Editing an antibody against the S4 domain of a tyrosine–tRNA ligase

An arginine, long, flexible and positively charged, stands beside a tyrosine on one strand of the site examined here. The target was the S4 RNA-binding domain of tyrosine–tRNA ligase from Porphyromonas gingivalis, and the binder was an antibody Fv. All structures and binding effects were computed, and would need to be confirmed by experiment.

Target sequence: ISLVDLLADATDIFPSKGELRKTVKAGGVSLNKEKVADAEQTVGEDDLLSDRYLLAQKGKKSYYLIIVE

Starting design: VH: QVQLQESGAELVRPGASVKLSCKASGYTFKTYEDNWVKQRPGQGLEWIGNIGHNNGKTNYNQKFKDKATLTVDKSSNTAYIQLSSPTSEDSAVYYCTRADNIFEYWGQGTTLTVSA VL: DIQLTQSPALMSASPGEKVTMTCSASSSVKLFYWYQQKPRSSPKPWIYLGDQLASGVPARFSGSGSGTSYSLTISSMEAEDAATYYCQQLHSPPDTFGGGTKLELK

Folding the sequences together gives this model.
């Protein structure tokens, strides 16, 4: 799945794909505590923590723990 | 706020299977999981495993894979742990927890005593 | 399994003293929590993700660290802070806890 689809479509962490892309460009999105440079990057099974979690960060203090089913 | 109510203390004989429950009430997010944690007197905390509420998918600590079976009943919002063939090593307090985003909610614990 | 080693196992502090305890992981972890537990009570989430205070936790508590080294600090000890503190990682299965640091009031 692409990061755009995950954070703006499959979840409601971002209200739109445009807002997500804008925030990534500004350096305000991290995945698993690593800054995201490309909103179109692919997120796969090797990104899962404990085989089930993804930790998204929006800005400096907004954390979202996604439990992948 | 989420509240987790665990079943009452249990006293069982060795080998008699036992099933502990954890009933949740209050608001929860769309995707959450229930975990079970063991604490023996004088020992620390051990993670047993978890179960996804929506799909029933389990992840077990290998140490407990042949001891514990986790299930959920969606209609009653209740999670269960069944302990097979209990021994004195299974005497402990068992906690259920619910993870909702980064936040965790803990039940009050159920004391299981396995008589000699 | 990722081993979490808490130090010290036992410590005491007088009211007003600064308290620092540590938790070391055998490999780098990105999902890390602290818990407070008092006798005859369930553990309470205390600090999420290494530095995010749980609701109701007094501001004198702070968490810091990343990777393999995490710390919990109390800027000024109060009697109610006497408890056992556990660290936990959720980065790699199985989830594991540290052995605990027991903090006593001196």
């Amino acid at each position: 799945i692409s990061l755009v689809d995950l954070l703006a479509d499959a979840t409601d962490i971002f209200p739109s794909k445009g807002e997500l892309r804008k925030t990534v460009k500004a350096g305000g999105v991290s995945l698993n505590k690593e800054k995201v440079a490309d909103a179109e990057q692919t997120v796969g099974e090797d990104d899962l923590l404990s085989d089930r979690y993804l930790l998204a960060q929006k800005g400096k203090k907004s954390y979202y723990l996604i439990i992948v089913e | 706020q989420v509240q987790l109510q665990e079943s009452g203390a249990e006293l069982v004989r060795p080998g008699a299977s036992v099933k502990l429950s954890c009933k949740a009430s209050g608001y929860t997010f769309k995707t959450y999981e229930d975990n079970w944690v063991k604490q023996r007197p004088g020992q620390g905390l051990e993670w047993i495993g978890n179960i996804g509420h929506n799909n029933g998918k389990t992840n077990y600590n290998q140490k407990f894979k042949d001891k514990a079976t986790l299930t959920v009943d969606k209609s009653s919002n209740t999670a269960y742990i069944q302990l097979s063939s209990p021994t004195s090593e299974d005497s402990a307090v068992y906690y259920c927890t619910r993870a909702d985003n980064i936040f965790e909610y803990w039940g009050q614990g159920t004391t299981l005593t396995v008589s000699a | 399994d990722i081993q979490l080693t808490q130090s010290p196992a036992l410590m005491s502090a007088s009211p007003g003293e600064k308290v620092t305890m540590t938790c070391s992981a055998s490999s780098s972890v990105k999902l890390f929590y602290w818990y407070q537990q008092k006798p005859r009570s369930s553990p309470k989430p205390w600090i999420y993700l290494g530095d995010q205070l749980a609701s109701g936790v007094p501001a004198r508590f702070s968490g810091s660290g990343s990777g393999t080294s995490y710390s919990l600090t109390i800027s000024s000890m109060e009697a109610e802070d006497a408890a056992t503190y556990y660290c936990q990682q959720l980065h790699s299965p199985p989830d594991t806890f540290g052995g605990g640091t027991k903090l006593e009031l001196k």

Numbering runs sequentially along each chain and follows no antibody scheme. Antibody residues are marked heavy or light; unmarked residues belong to the target. Each design was made from, and compared with, the current lead, initially the starting design.

The first design changed heavy threonine 31 to tyrosine and heavy asparagine 101 to isoleucine. The threonine had rested against Ile67 and Glu69, while the asparagine touched Tyr64 and hydrogen-bonded to the Leu65 backbone. Predicted affinity decreased. The isoleucine kept both partners and added Ile13, but the tyrosine turned to Ala10, perhaps being too large for the threonine's place.

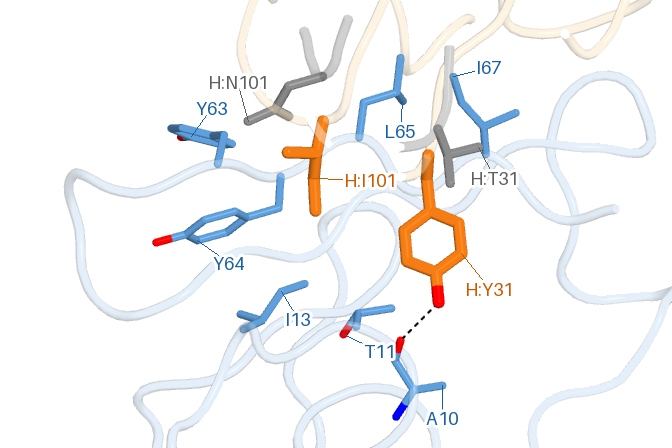
Heavy threonine 31 to tyrosine and heavy asparagine 101 to isoleucine near Ala10, Tyr64, Leu65 and Ile67, with old side chains gray, new ones orange and target residues blue. In every panel, a dashed line is a polar contact in that particular model; the discussion ignores those that don't recur across predictions.

Next came heavy threonine 31 to lysine, light histidine 91 to phenylalanine and light aspartate 95 to asparagine. The histidine's backbone had bonded to Ser50, and the aspartate had formed a salt bridge with Arg52. The combination was predicted to be deleterious. The phenylalanine preserved the backbone bonds, but the lysine gave up Ile67 and the uncharged asparagine lost the salt bridge, a likely cost.

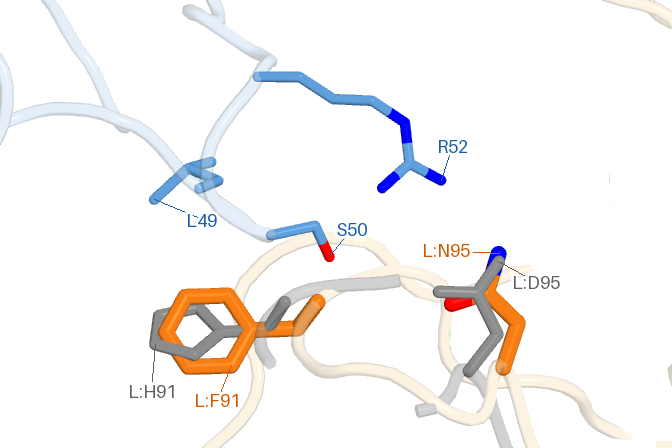
Light histidine 91 to phenylalanine and light aspartate 95 to asparagine, with Leu49, Ser50 and Arg52.

The third design combined heavy tyrosine 32 to phenylalanine, heavy asparagine 54 to glutamate and light serine 92 to isoleucine. These residues had respectively grazed Ile67, hydrogen-bonded to Glu69 and bonded through the backbone to Ser50. The predicted effect was neutral, and the lead stood. The bond to Glu69 and several to Ser50 disappeared, suggesting that they were dispensable here.

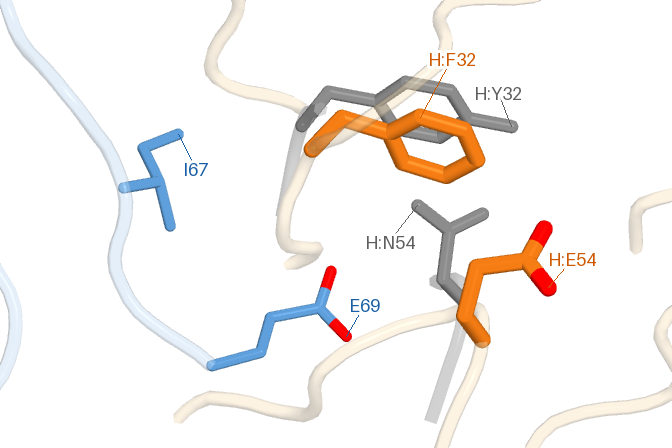
Heavy asparagine 54 to glutamate and heavy tyrosine 32 to phenylalanine, with Ile67 and Glu69.

Light glutamine 52 to valine, at a contact with Tyr63, was paired with light aspartate 95 to tyrosine, at the Arg52 salt bridge. Predicted affinity fell. The valine still touched Tyr63, whereas the tyrosine bonded to Ser50 in place of Arg52, again pointing to the value of a negative charge there.

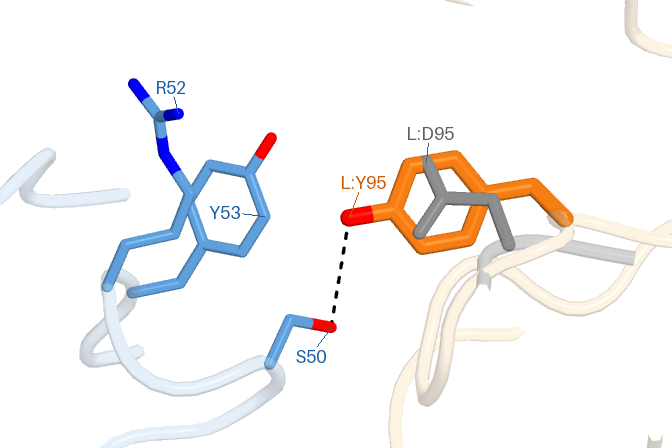
Light aspartate 95 to tyrosine, with Ser50, Arg52 and Tyr53.

The fifth design introduced heavy asparagine 55 to serine at the fringe of Glu69, heavy asparagine 101 to arginine beside Tyr64 and Leu65, and light leucine 90 to isoleucine against Ser50 and Tyr53. Predicted affinity was essentially unchanged, so none was retained. The isoleucine behaved like the leucine, and new bonds from the serine to Glu69 may have offset the arginine's looser contact.

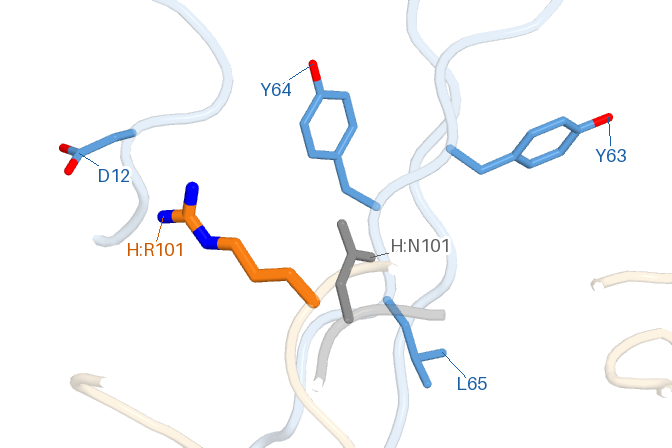
Heavy asparagine 101 to arginine, with Asp12, Tyr63, Tyr64 and Leu65.

Heavy asparagine 50, which lay against Arg52, was then changed to methionine, and heavy asparagine 101, the partner of Tyr64 and Leu65, to phenylalanine. The pair was predicted to be deleterious. No reliable binding arrangement emerged, so contacts could not explain the result, although both edits replaced a small polar group with a larger hydrophobic one.

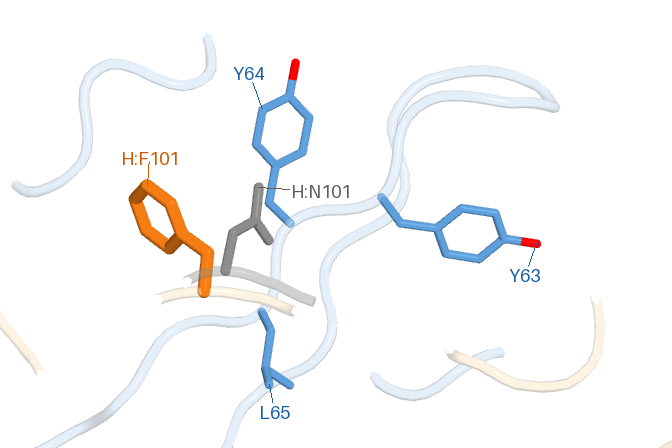
Heavy asparagine 101 to phenylalanine, with Tyr63, Tyr64 and Leu65.

The seventh design changed light leucine 31 to asparagine and light tyrosine 33 to glycine. The leucine had nestled among Leu49, Tyr53, Leu55 and Leu65, and the tyrosine had brushed Leu65. Predicted affinity decreased sharply, and the antibody could not be placed with confidence. A polar amide probably suited this hydrophobic patch poorly, and removing the ring may also have unsettled the loop.

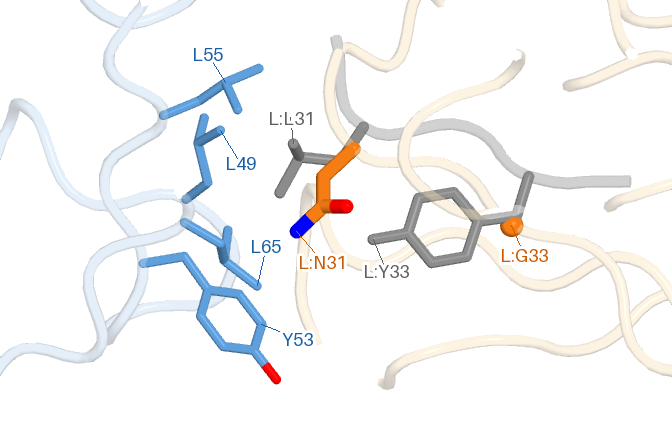
Light leucine 31 to asparagine and light tyrosine 33 to glycine, with Leu49, Tyr53, Leu55 and Leu65.

Heavy asparagine 50 to histidine, beside Arg52, was tested with light lysine 30 to glutamate. The lysine had bonded to the Asn32 backbone and formed a salt bridge with Glu34. This design was predicted to be strongly deleterious. Its placement was uncertain, but repulsion between the new glutamate and Glu34 was a plausible contributor.

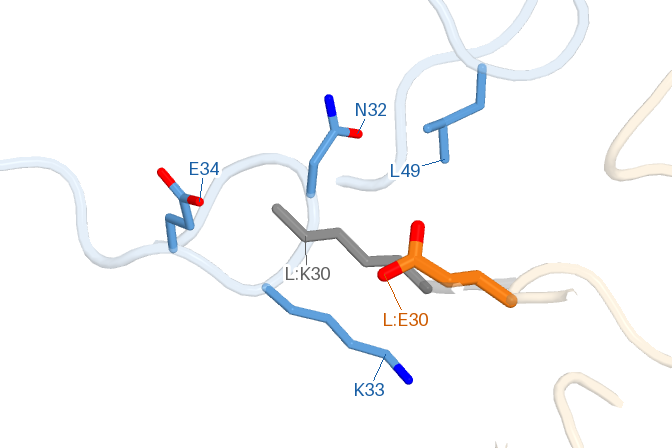
Light lysine 30 to glutamate, with Asn32, Lys33, Glu34 and Leu49.

The ninth design carried heavy asparagine 59 to histidine at the edge of Arg52, light leucine 49 to valine against Leu55 and Tyr63, and light leucine 90 to glutamate against Ser50 and Tyr53. A decrease in affinity was predicted. All three kept their partners, leaving the cause unclear, though a carboxylate may have been uncomfortable against the Tyr53 ring.

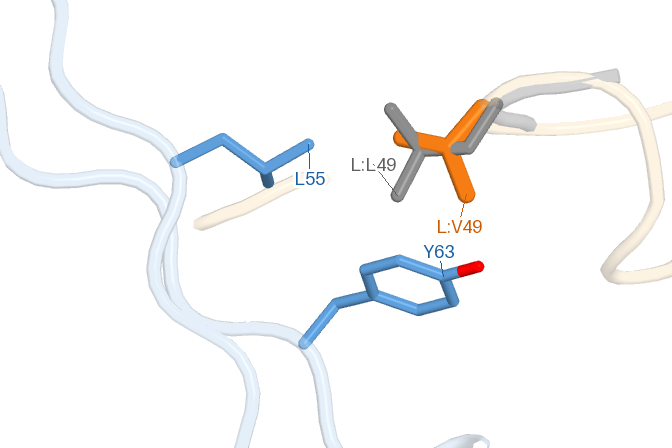
Light leucine 49 to valine, with Leu55 and Tyr63.

Heavy glutamate 33 to tyrosine was combined with light leucine 49 to glutamate and light histidine 91 to glutamine. The original glutamate had paired with Arg52 and hydrogen-bonded to Tyr53, the leucine had covered Leu55 and Tyr63, and the histidine had held Ser50. Predicted affinity dropped steeply, and no dependable complex was obtained. Removing a partner of Arg52 and putting charge on a hydrophobic surface could each have contributed.

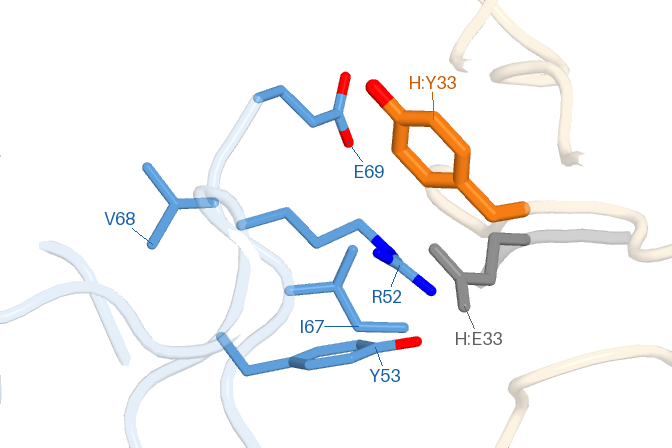
Heavy glutamate 33 to tyrosine, overlaid on the earlier design's pose, with Arg52, Tyr53 and Ile67.

The eleventh design changed heavy threonine 31 to asparagine, beside Ile67 and Glu69, and heavy glutamate 33 to aspartate, facing Arg52 and Tyr53. These edits were predicted to be beneficial, and the design became the current lead. The aspartate kept the salt bridge and hydrogen bond while touching Ile67, and the asparagine bonded to the Ile67 backbone. Heavy Asn35 now reached Arg52, although several light-chain bonds to Ser50 lapsed. The shorter acid may have allowed a closer fit around the arginine.

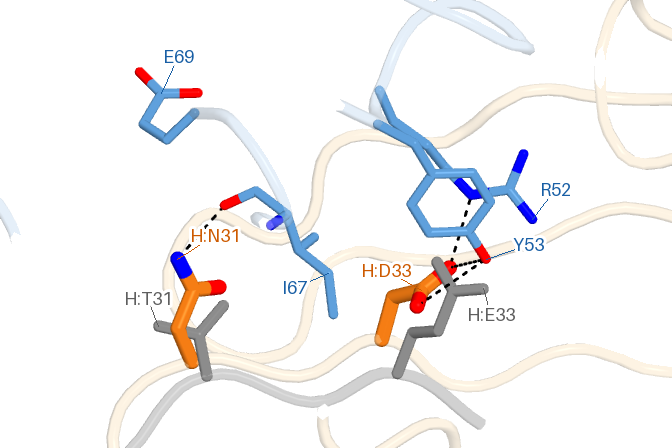
Heavy glutamate 33 to aspartate and heavy threonine 31 to asparagine, with Arg52, Tyr53, Ile67 and Glu69.

On this lead, heavy asparagine 50 to tyrosine and light leucine 90 to phenylalanine altered residues touching Arg52 and Tyr53, respectively. Predicted affinity decreased. Both rings retained those contacts, and the phenylalanine added Ser50 and Leu65, but heavy Asn35 lost its bond to Arg52. Extra bulk may have disturbed the polar groups around the arginine.

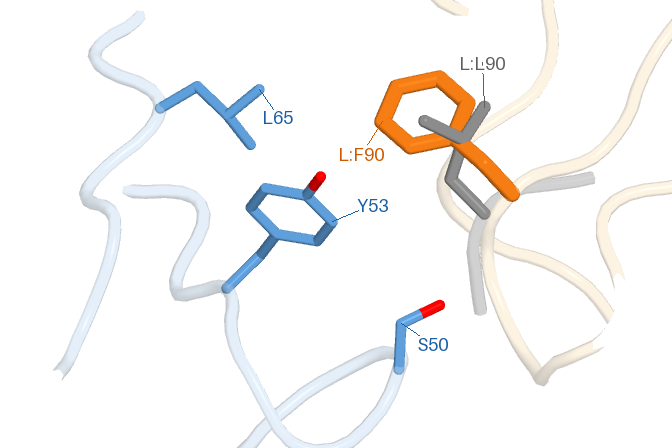
Light leucine 90 to phenylalanine, with Ser50, Tyr53 and Leu65.

The thirteenth design changed heavy asparagine 101 to serine, beside Tyr64 and Leu65, and light lysine 30 to isoleucine, at the contact with Asn32, Lys33 and Glu34. The prediction was strongly deleterious. The serine held the Leu65 backbone but left Tyr64, while the isoleucine merely rested on Asn32 and Lys33. As with the earlier glutamate, losing the positive charge opposite Glu34 was a likely cause.

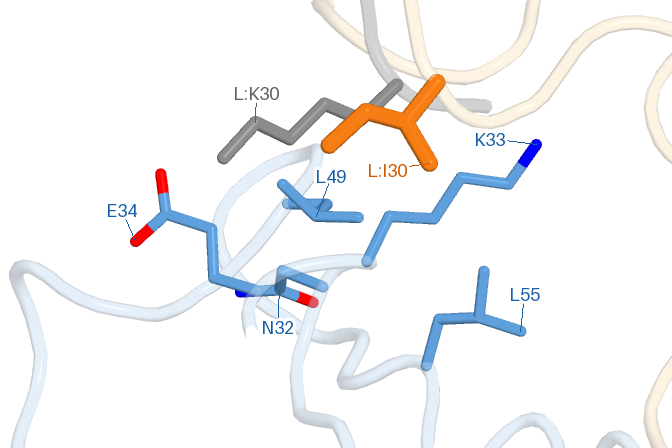
Light lysine 30 to isoleucine, with Asn32, Lys33 and Glu34.

Heavy asparagine 35 to arginine, at a hydrogen bond to Arg52, accompanied light leucine 31 to glycine, in the patch of Leu49, Tyr53, Leu55 and Leu65. Together they lowered predicted affinity. The new arginine bonded to Tyr53 but brought a like charge close to Arg52, and the glycine left the patch without steady contact. Either could have been responsible.

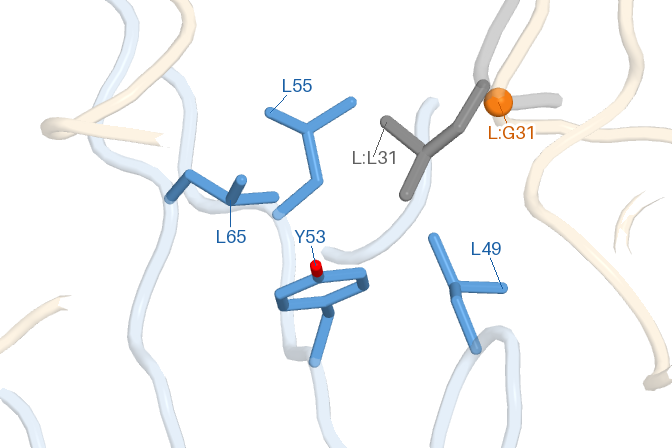
Light leucine 31 to glycine, with Leu49, Tyr53, Leu55 and Leu65.

The fifteenth design comprised heavy aspartate 33 to threonine, heavy isoleucine 102 to valine and light glutamine 52 to phenylalanine. The aspartate had engaged Arg52, Tyr53 and Ile67; the other two lay only loosely near Tyr63. A large decrease in affinity was predicted. The threonine touched Arg52 without pairing with it, and light Asp95 lost its salt bridge too. Leaving the arginine without either acid probably outweighed its new hydrogen bonds to heavy Asn50 and heavy Lys57.

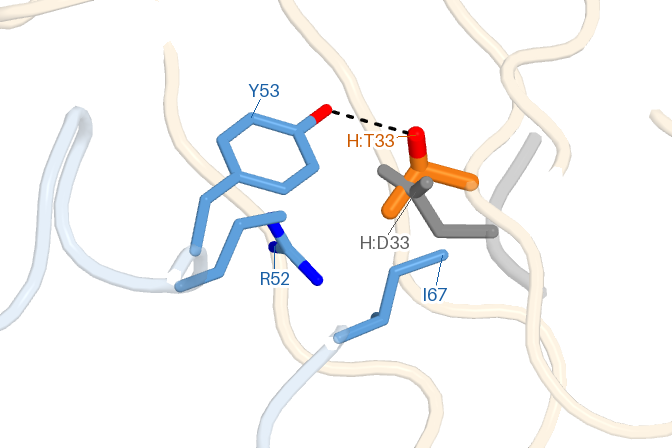
Heavy aspartate 33 to threonine, with Arg52, Tyr53 and Ile67.

In the second heavy-chain binding loop, glycine 52 to leucine, asparagine 54 to glutamate and asparagine 55 to serine were made together. Only the last position had a steady contact, with Glu69. Predicted affinity increased, and this design became the current lead. The leucine packed against Arg52 and Glu69, while the glutamate and serine both bonded to Glu69 through their backbones. Those two edits had appeared in neutral designs, so space filled by the leucine may have been decisive, though it was never tested alone.

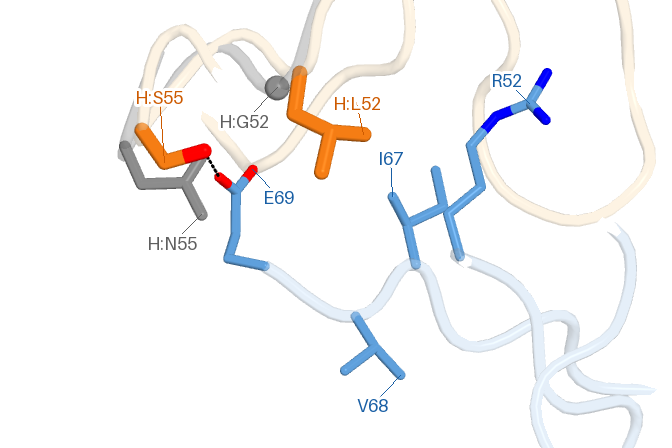
Heavy glycine 52 to leucine and heavy asparagine 55 to serine, with Arg52, Ile67, Val68 and Glu69.

Heavy tyrosine 32 to serine, at a faint contact with Ile67 and Glu69, was then joined by heavy leucine 52 to phenylalanine, against Arg52 and Glu69. The edits were predicted to be neutral and were not kept. The phenylalanine additionally reached Ile67 and Val68, but the serine made no steady contact and heavy Glu54 released Glu69, so gains and losses may have cancelled.

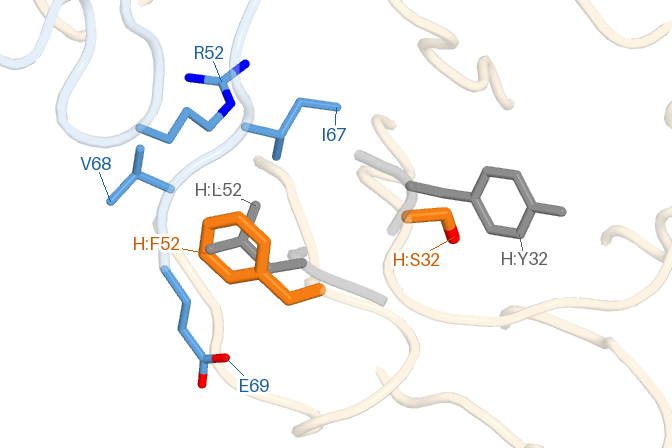
Heavy leucine 52 to phenylalanine and heavy tyrosine 32 to serine, with Arg52, Ile67, Val68 and Glu69.

The eighteenth design changed heavy alanine 99 to glutamine and light proline 93 to leucine. The alanine had scarcely reached Tyr53 and Ile67, and the proline had lain against Ser50 and Asp51. The pair was predicted to be beneficial and became the current lead. The glutamine extended across Tyr53, Leu65 and Ile67, the leucine kept the proline's partners, and backbone bonds from light residues 90 to 92 to Ser50 returned. Better filling and a less constrained loop may both have helped.

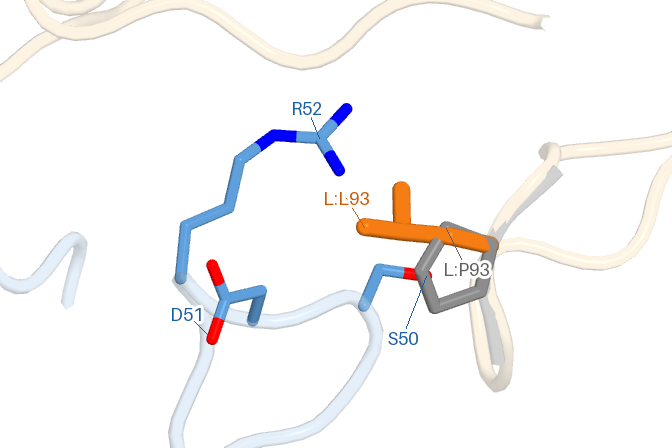
Light proline 93 to leucine, with Ser50, Asp51 and Arg52.

This was the best design overall, with a confidently modelled interface and a predicted affinity far above that of the start. It carried heavy Asn31, Asp33, Leu52, Glu54, Ser55 and Gln99, together with light Leu93.

Final design: VH: QVQLQESGAELVRPGASVKLSCKASGYTFKNYDDNWVKQRPGQGLEWIGNILHESGKTNYNQKFKDKATLTVDKSSNTAYIQLSSPTSEDSAVYYCTRQDNIFEYWGQGTTLTVSA VL: DIQLTQSPALMSASPGEKVTMTCSASSSVKLFYWYQQKPRSSPKPWIYLGDQLASGVPARFSGSGSGTSYSLTISSMEAEDAATYYCQQLHSLPDTFGGGTKLELK

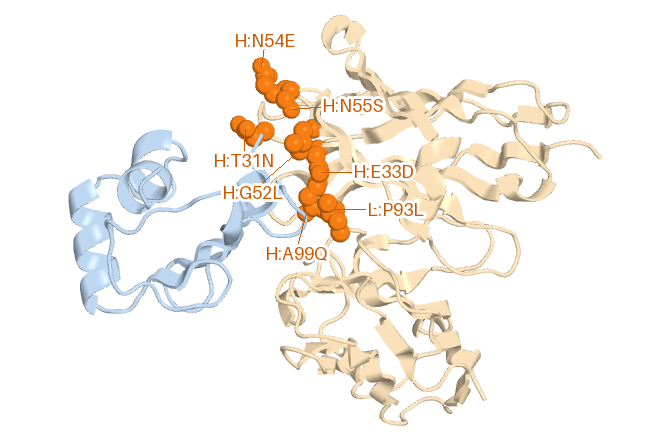
The final complex, with the target pale blue, the antibody pale orange and side chains that differ from the start as orange spheres.

Because edits were always grouped, the preferences of single positions remain inferences. The predictions favored enclosing Arg52 between acids at heavy 33 and light 95, with the former an aspartate that also bonded to Tyr53, and with small polar asparagines at heavy 35 and 50. They also favored leucine at light 31 and 49, covering the hydrophobic surface around Leu55, and lysine at light 30 opposite Glu34. Gains came with side chains that filled unused space, leucine at heavy 52 and glutamine at heavy 99, alongside backbone bonds to Glu69 and Ser50. The features to avoid, according to the predictions, were loss of any of those three charges, positive charge or added bulk at the asparagines flanking Arg52, and polar or shortened side chains in place of the two light-chain leucines.